Substitutions in a minibinder against a Halogeometricum borinquense protein

The starting design was a helical minibinder of 66 residues, modeled against a predicted DNA binding protein from Halogeometricum borinquense, or possibly one domain of it. All structures here were computed, so every effect on binding is a prediction rather than a measurement.

Target sequence: MLEYTFRIRHEGCWTENLNDRFPDISAAIIYSYRLLGISITMIEATNVSDADAFVEWLNDHEVMTVAQLVSYDADRETAFVSLAGDYETDTEPVLNVLLRNRCFPTVPATVTGGREHWSVIASDHEQVSRTHEELQKIGHVEVDSLRTPELDRLLTGLSEVKQGCPRSLAAPA

Starting design: DVEEFLRAVENADDDPEELKAAIRRTQDFFREAKDNGPDDDFPDLFAALRVLMIKYEAAERRERRR

Predicted complex (target, then binder):
């Protein structure tokens, strides 16, 4: 089992130019799925100081059938936006490539710096290699890491560091 | 006639071709609403699209193709 972490730039996608227009906005892809070239996506965008300008900008993209503001928390500068897309071309979402190759995201992908930042679990190096080749057909891919995950869950507990004497760490006595 | 469409979605046939056509029709409604300014119908259109996609996948699973 491998953890494959990468960044990908989609040419012509809203993700490519987000930070050119809104330098501080970061977006998380909460869910996305596509059927018959039509996609539904929900994003959580942070550092959104002007929600109307952001949503209007999203709506200006050719593949964007509609972007709708679902909710906006001005104090947190956080917007949830629903996106409906219509993709007439062979360009497909990263998630489609990942799931077809049985690569499963570990966290919501993040859109920053003109890139989508993905972390996925794959079964072996051959699966990663095939997935990487397919991703290169839809965008420019940069590999951040490829590693065997550490599965030692005992290290997540107190690390048994508190074996026998919880107060010895906190008390002068 | 967004209201008429939304009502038809609830009664949609299990035929994959009719469901596919309805999915495409939601895009037309989105585009029309987008061109005519803010539209209160977007939440209902998103919901309809999700329902249609679910129905289409179910219909495809039932229908064996050669």
């Amino acid at each position: 089992m491998l953890e494959y972490t990468f960044r990908i730039r989609h040419e012509g996608c809203w993700t490519e130019n987000l930070n050119d227009r809104f330098p501080d906005i970061s977006a998380a892809i909460i869910y996305s799925y596509r059927l018959l070239g039509i996609s539904i996506t929900m994003i959580e965008a942070t550092n959104v100081s002007d929600a109307d300008a952001f949503v209007e900008w999203l709506n200006d993209h050719e593949v964007m059938t509609v972007a709708q503001l679902v909710s906006y928390d001005a104090d947190r500068e956080t917007a949830f936006v629903s996106l409906a897309g219509d993709y007439e071309t062979d360009t497909e979402p990263v998630l489609n490539v990942l799931l077809r190759n049985r690569c499963f995201p570990t966290v919501p992908a993040t859109v920053t710096g003109g890139r989508e930042h993905w972390s996925v679990i794959a079964s072996d190096h051959e699966q990663v290699s095939r997935t990487h080749e397919e991703l290169q057909k839809i965008g420019h891919v940069e590999v951040d890491s490829l590693r065997t995950p550490e599965l030692d869950r005992l290290l997540t507990g107190l690390s048994e560091v508190k074996q026998g004497c919880p107060r010895s760490l906190a008390a002068p006595a | 006639d967004v209201e008429e469409f939304l009502r038809a979605v609830e009664n949609a046939d299990d035929d994959p071709e009719e469901l596919k056509a309805a999915i495409r029709r939601t895009q037309d409604f989105f585009r029309e609403a987008k061109d005519n300014g803010p539209d209160d119908d977007f939440p209902d259109l998103f919901a309809a699209l999700r329902v249609l996609m679910i129905k289409y996948e179910a219909a495809e699973r039932r229908e064996r193709r050669r």

The binder laid its second and third helices across a surface made mostly of target strands. Its Phe30, Phe42, Phe46, Leu49 and Met53 faced a largely nonpolar stretch that included the target's Ile38, Ile40, Val66 and Ala84. Nearby, binder Arg24 and Arg31 formed salt bridges with target Asp86, while binder Gln27 and Lys34 made hydrogen bonds. Each variant was compared with the parent sequence, meaning the best design up to that point.

Variant 1. R31H replaced the helix 2 arginine that paired with the target's Asp86. Versus the parent sequence, the variant was predicted to bind worse. His31 rested against target Thr65 without forming the salt bridge, and binder Lys34 lost its hydrogen bond to the Thr65 backbone. Histidine, shorter and mostly uncharged, was probably a poor partner for the aspartate.

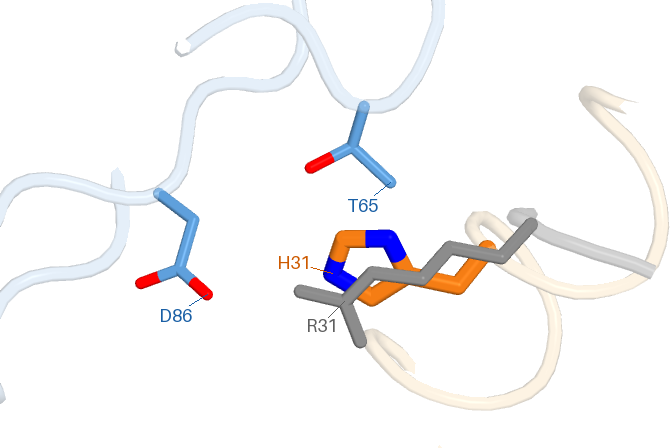
R31H beside target Thr65 and Asp86, with the old side chain in gray, the new one in orange and target residues in blue. Each close-up shows one of several predicted models, with close polar atoms joined by dashes; the text follows the consensus of the predictions, so the two can differ.

Variant 2. L49F altered a helix 3 leucine that lay against the target's Ile38 and Ile40. Per the model, it probably lowered affinity a great deal. The binder could no longer be placed reliably on the target. Both side chains are hydrophobic, so the likely difficulty was fitting a larger, rigid ring against the isoleucines.

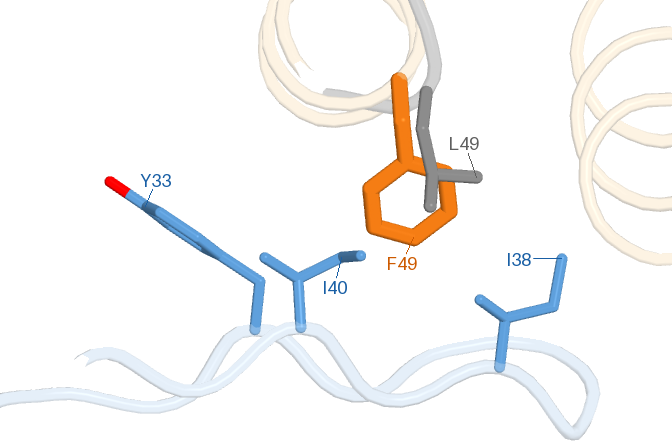
L49F with target Tyr33, Ile38 and Ile40.

Variant 3. F30W enlarged the helix 2 ring that touched target Thr65, Val66 and Ala84. As a result, predicted affinity fell steeply. No dependable binding arrangement emerged, which suggested that this spot lacked room for tryptophan's double ring.

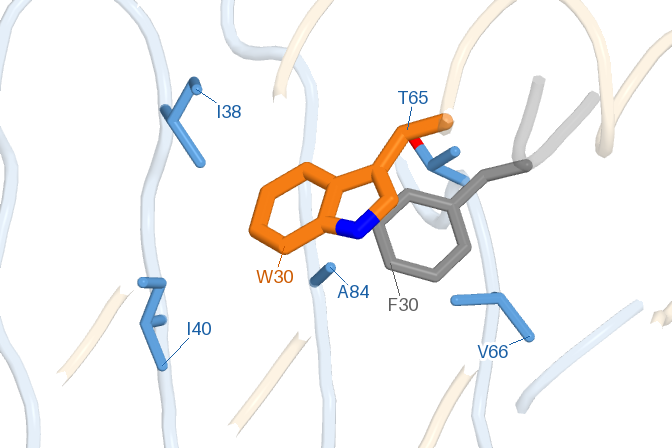
F30W among target Ile38, Ile40, Thr65, Val66 and Ala84.

Variant 4. F46S put serine in place of the helix 3 phenylalanine that covered the target's Val66, Ser82, Leu83 and Ala84. Applied to the parent sequence, it strongly disfavored binding in the model. The complex became uncertain. A small, polar serine would presumably leave bare much of the strand surface that the ring had buried.

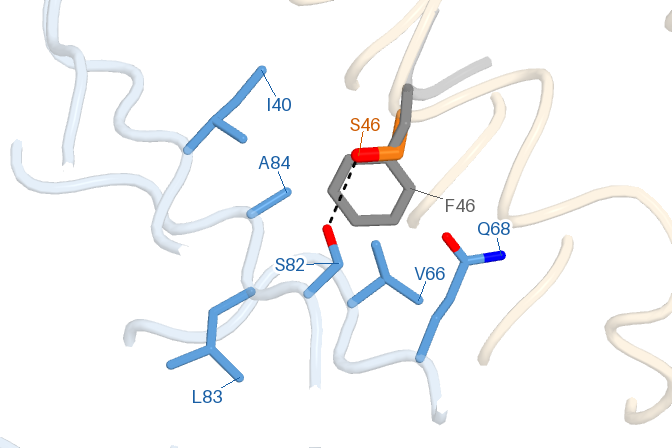
F46S facing target Val66, Ser82, Leu83 and Ala84.

Variant 5. K34L replaced a helix 2 lysine that leaned on target Asn59 and Thr65 and hydrogen bonded to the backbone of Asn59, Met64 and Thr65. Its computed effect was a large drop in affinity. The model found no convincing position for the binder. Lysine's terminal amine can donate hydrogen bonds to several backbone carbonyls at once, and leucine's inability to do so probably accounted for the loss.

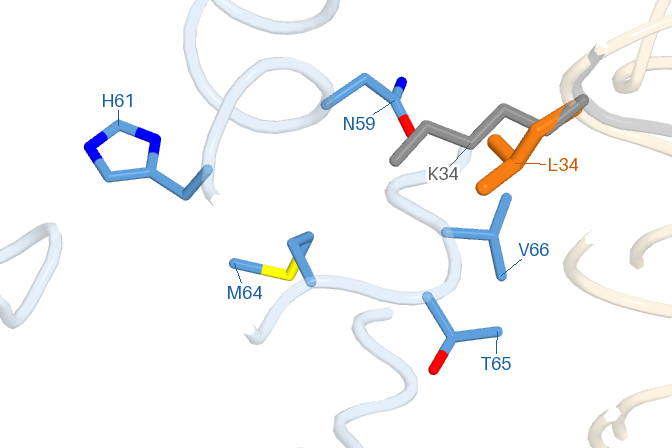
K34L, superimposed on the parent's pose, near target Asn59, Met64, Thr65 and Val66.

Variant 6. Q27D changed a helix 2 glutamine that contacted the target's Ile38 and Thr65 and hydrogen bonded to the latter. With Q27D installed, the design was expected to be an inferior binder. Its placement was too uncertain to show new contacts. Aspartate is shorter and lacks the amide's hydrogen bond donor, and its charge may have been unwelcome near target Asp86.

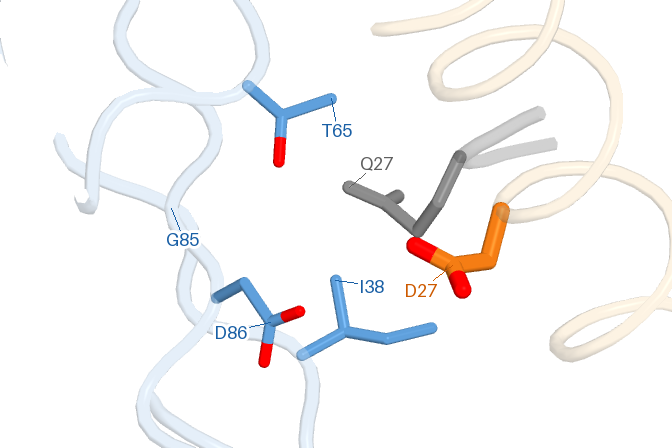
Q27D with target Ile38, Thr65, Gly85 and Asp86.

Variant 7. F46L exchanged the ring over target Val66, Ser82, Leu83 and Ala84 for a branched hydrocarbon. Versus the parent sequence, predicted binding was far worse, and the docking was unreliable. Taken with F46S, this implied that hydrophobicity alone was insufficient and that the site needed the breadth and flat shape of phenylalanine.

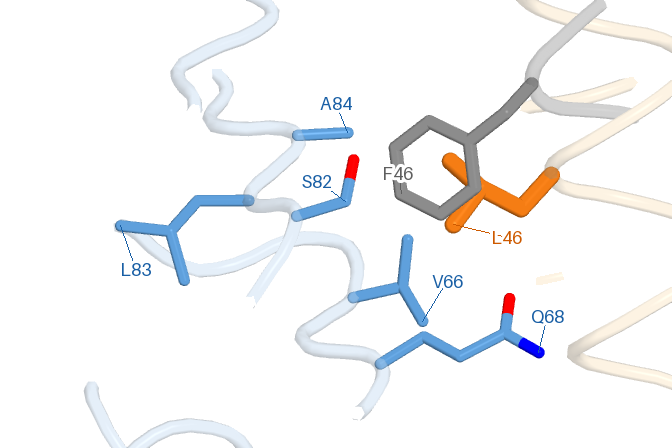
F46L opposite target Val66, Gln68, Ser82, Leu83 and Ala84.

Variant 8. Q27I, F30Y, F46I and L49K came together. In the parent, Gln27 met target Ile38 and Thr65, Phe30 and Phe46 flanked target Val66 and Ala84, and Leu49 met target Ile38 and Ile40. Per the model, the set probably cut affinity sharply, and no trustworthy complex resulted. Losing the ring at 46 and putting a charge against the isoleucines were plausible causes, but neither could be singled out.

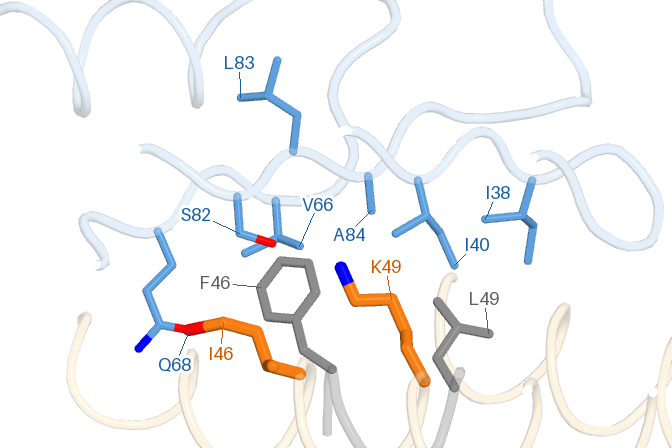
F46I and L49K with target Ile38, Ile40, Val66 and Ala84.

Variant 9. F42I replaced the helix 3 phenylalanine lying on the target's Val66 and Gln68. As a result, predicted affinity increased, and F42I was carried into the parent sequence. Ile42 touched the same target residues, while binder Arg31 gained contact with target Thr65 and Lys34 lost its bond to that residue's backbone. A compact side chain may have let the helices settle more comfortably, though the contacts gave no clear explanation.

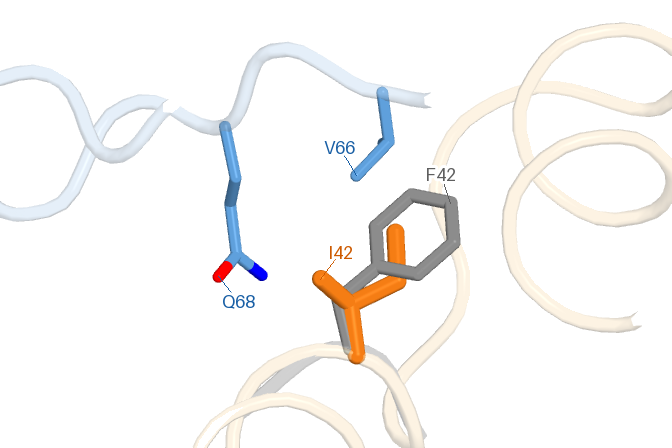
F42I next to target Val66 and Gln68.

Variant 10. This variant combined I23L, Q27E, F46W and L49F. Ile23 had only grazed target Leu36 and Ile38, Gln27 had bonded to target Thr65, and Phe46 and Leu49 had both reached target Ile40. Applied to the parent sequence, the combination heavily disfavored predicted binding. The model could not settle on an interface. L49F had been damaging alone and might have sufficed here, so little could be learned about the other substitutions.

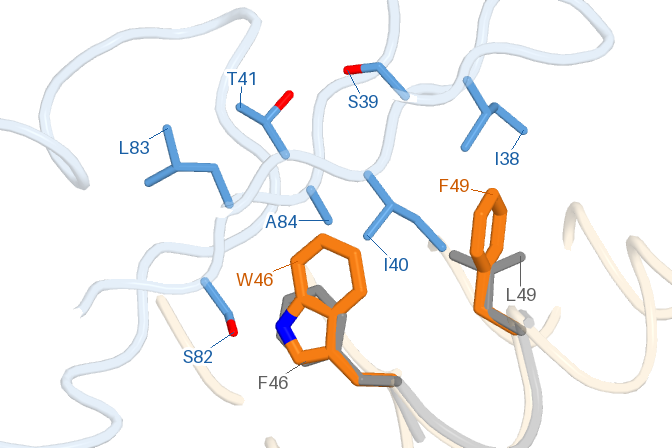
F46W and L49F, overlaid on the parent's pose, with target Ile38, Ile40, Ser82 and Ala84.

Variant 11. K20M, F30W, K34R and M53I were made at once. Lys20 had touched target Leu36, Phe30 had sat by target Val66, Lys34 had bonded to the target backbone at Asn59 and Met64, and Met53 had met target Tyr33, Leu35 and Ile38. The modeled effect was much lower affinity, with the binder's position left in doubt. Since F30W alone had done similar harm, this did not establish whether arginine could stand in for Lys34.

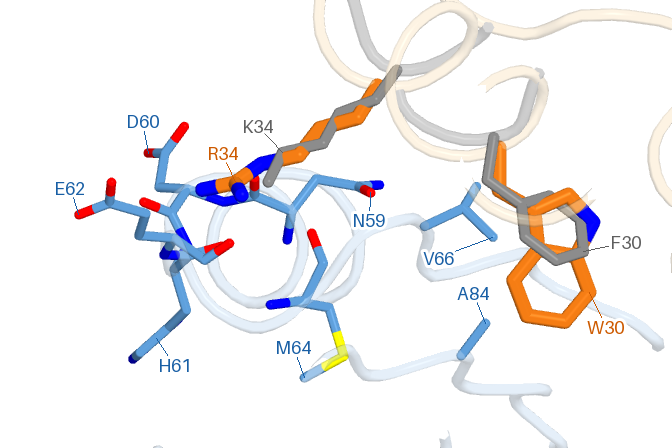
F30W and K34R, set onto the parent's pose, near target Asn59, Met64, Val66 and Ala84.

Variant 12. P16L in helix 2 accompanied D41E, P43S and I54L in helix 3. Of the original residues, only Pro43 had steady contact with the target, at Gln68. With these installed, the design was predicted to be a superior binder, and all four joined the parent sequence. Ser43 hydrogen bonded to target Gln68, as did the backbone of binder Asp39, while the other new residues made no lasting contact. The added bonds may have helped, as might removing prolines from helices, but no substitution could be credited individually.

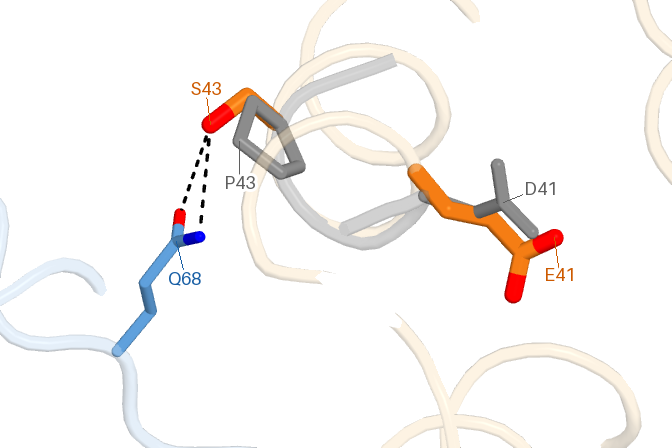
P43S and D41E with target Gln68.

Variant 13. K34F, S43T, F46V and R50F were introduced together. Lys34 had bonded to the target backbone, Ser43 to target Gln68 and Arg50 to target Tyr31, while Phe46 had spanned the strands from target Ile40 to Ala84. Versus the parent sequence, binding was expected to be far worse. No credible complex was obtained. The result agreed with the earlier losses at 34 and 46, and left the effects of S43T and R50F unknown.

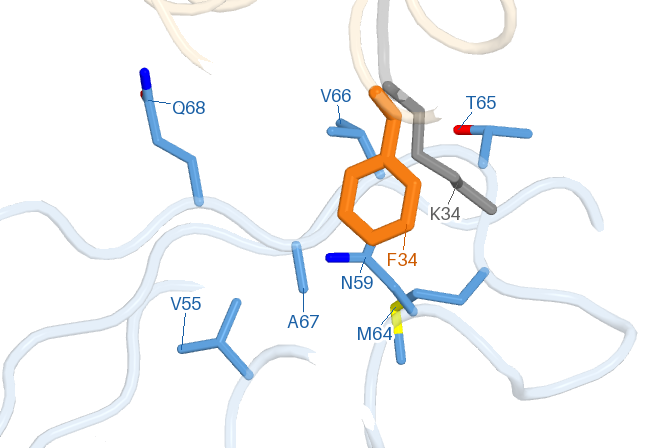
K34F, placed on the parent's pose, with target Asn59, Met64, Thr65 and Val66.

Variant 14. F30M put a flexible chain in place of the ring touching target Thr65, Val66 and Ala84. Per the model, it probably boosted affinity, and it was kept in the parent sequence. Met30 retained those contacts. Binder Gln27 moved its hydrogen bond from target Thr65 to Asp86, Arg31 left Thr65, and the backbone of binder Met53 gained a bond to target Tyr33. Given the result with tryptophan, the site seemed tight and better suited to a slender side chain that could bend to fit.

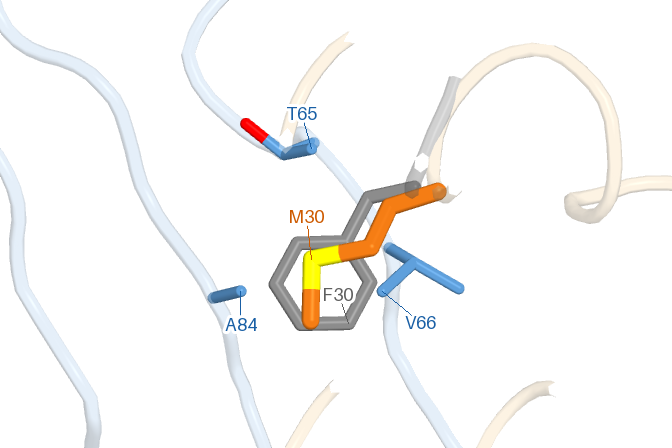
F30M against target Thr65, Val66 and Ala84.

Variant 15. L54A trimmed a helix 3 leucine that by now rested on the target's Tyr33. As a result, predicted affinity roughly held, and the parent sequence was retained. Ala54 only brushed the tyrosine, and binder Met53 lost its backbone bond to it, while binder Arg50 gained contact with target Ile40. Either these shifts offset one another or the leucine had contributed little.

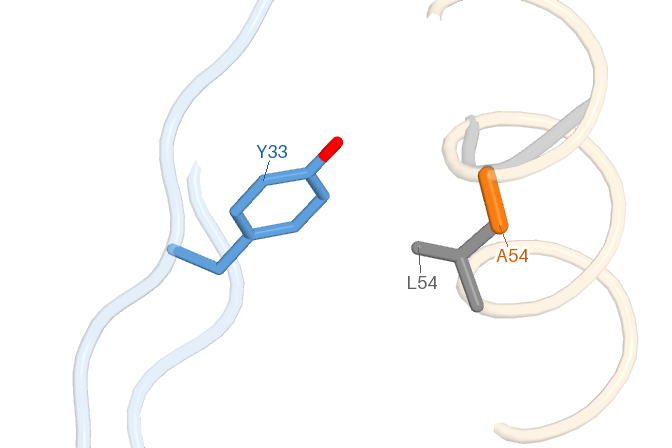
L54A beside target Tyr33.

Variant 16. R31D reversed the charge of the residue paired with target Asp86. Applied to the parent sequence, it disfavored binding in the prediction. Asp31 made only a glancing contact with target Thr65, and both the salt bridge and binder Met53's bond to target Tyr33 disappeared. Repulsion between the aspartates was possible, but histidine had also fared worse, so the missing salt bridge was the simpler explanation.

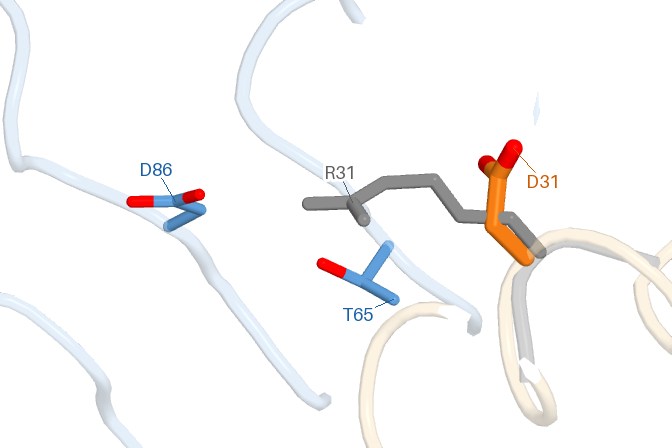
R31D with target Thr65 and Asp86.

Variant 17. M53F changed the helix 3 methionine that lay among target Tyr33, Leu35, Ile38 and Ile40. In the model it left affinity about the same, so the parent sequence kept Met53. Phe53 contacted the same residues, though without the backbone hydrogen bond to Tyr33. This hydrophobic patch apparently had room for a ring, unlike the spot one helical turn away at binder position 49.

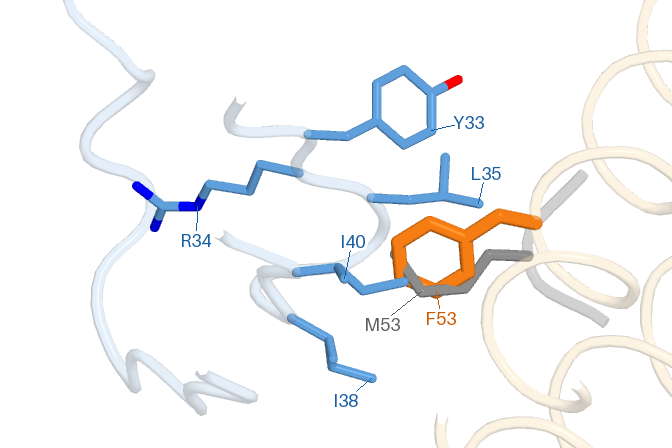
M53F among target Tyr33, Leu35, Ile38 and Ile40.

Variant 18. I23M lengthened a helix 2 residue that just reached the target's Leu36 and Ile38. With I23M installed, the design was predicted to be a roughly equivalent binder, and the substitution was not adopted. Met23 and binder Leu49 both gained contact with target Ile38 as binder Met53 lost it, and binder Arg50 met target Ile40. The hydrogen bonds from Gln27 to target Asp86 and from Met53 to target Tyr33 were lost. The new packing seemed to trade against existing contacts.

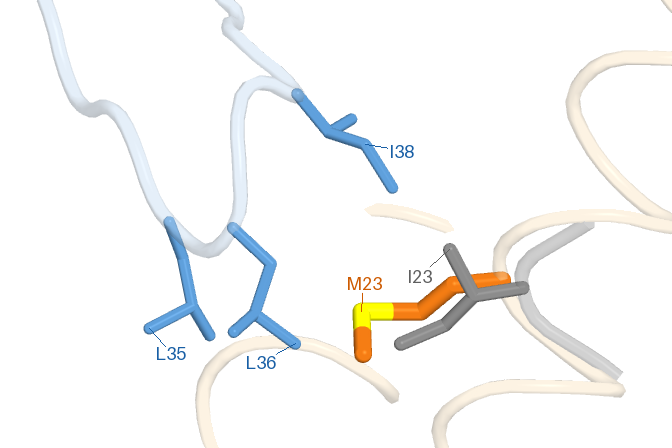
I23M near target Leu35, Leu36 and Ile38.

The best design overall was variant 14, which carried P16L, F30M, D41E, F42I, P43S and I54L. It was predicted to bind far better than the starting design, and its interface was modeled with confidence.

Final design: DVEEFLRAVENADDDLEELKAAIRRTQDFMREAKDNGPDDEISDLFAALRVLMLKYEAAERRERRR

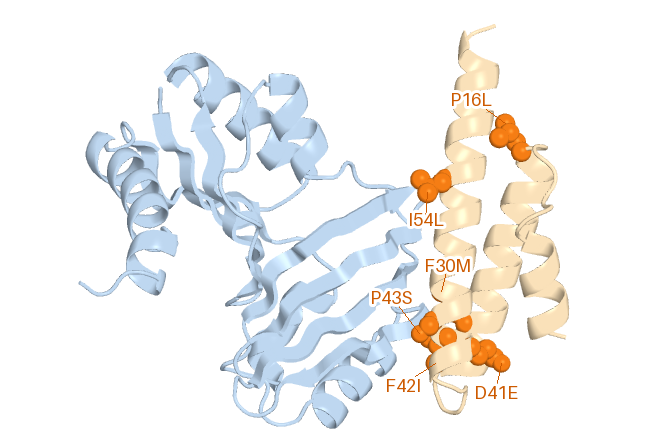
The whole final complex, with the target in pale blue, the binder in pale orange and side chains that differ from the start as orange spheres.

The predictions favored a closely fitted hydrophobic center on this target's strands. That meant phenylalanine at binder position 46, over target Val66, Ser82, Leu83 and Ala84, and leucine at 49, against target Ile40. Methionine at 30 and isoleucine at 42 were each preferred to phenylalanine. Position 53 accepted methionine or phenylalanine, and positions 23 and 54 also showed some latitude.

Around that center, the predictions favored polar side chains matched to particular partners: Lys34 for the target backbone at Asn59, Met64 and Thr65, Arg31 for target Asp86, and Gln27 for hydrogen bonding to Thr65 or Asp86. Ser43 supplied a bond to target Gln68, although its benefit was never isolated. The changes to avoid, by these predictions, were shrinking Phe46, adding bulk at 30 or 49, placing aspartate at 27, and giving up the positively charged side chains at 31 and 34.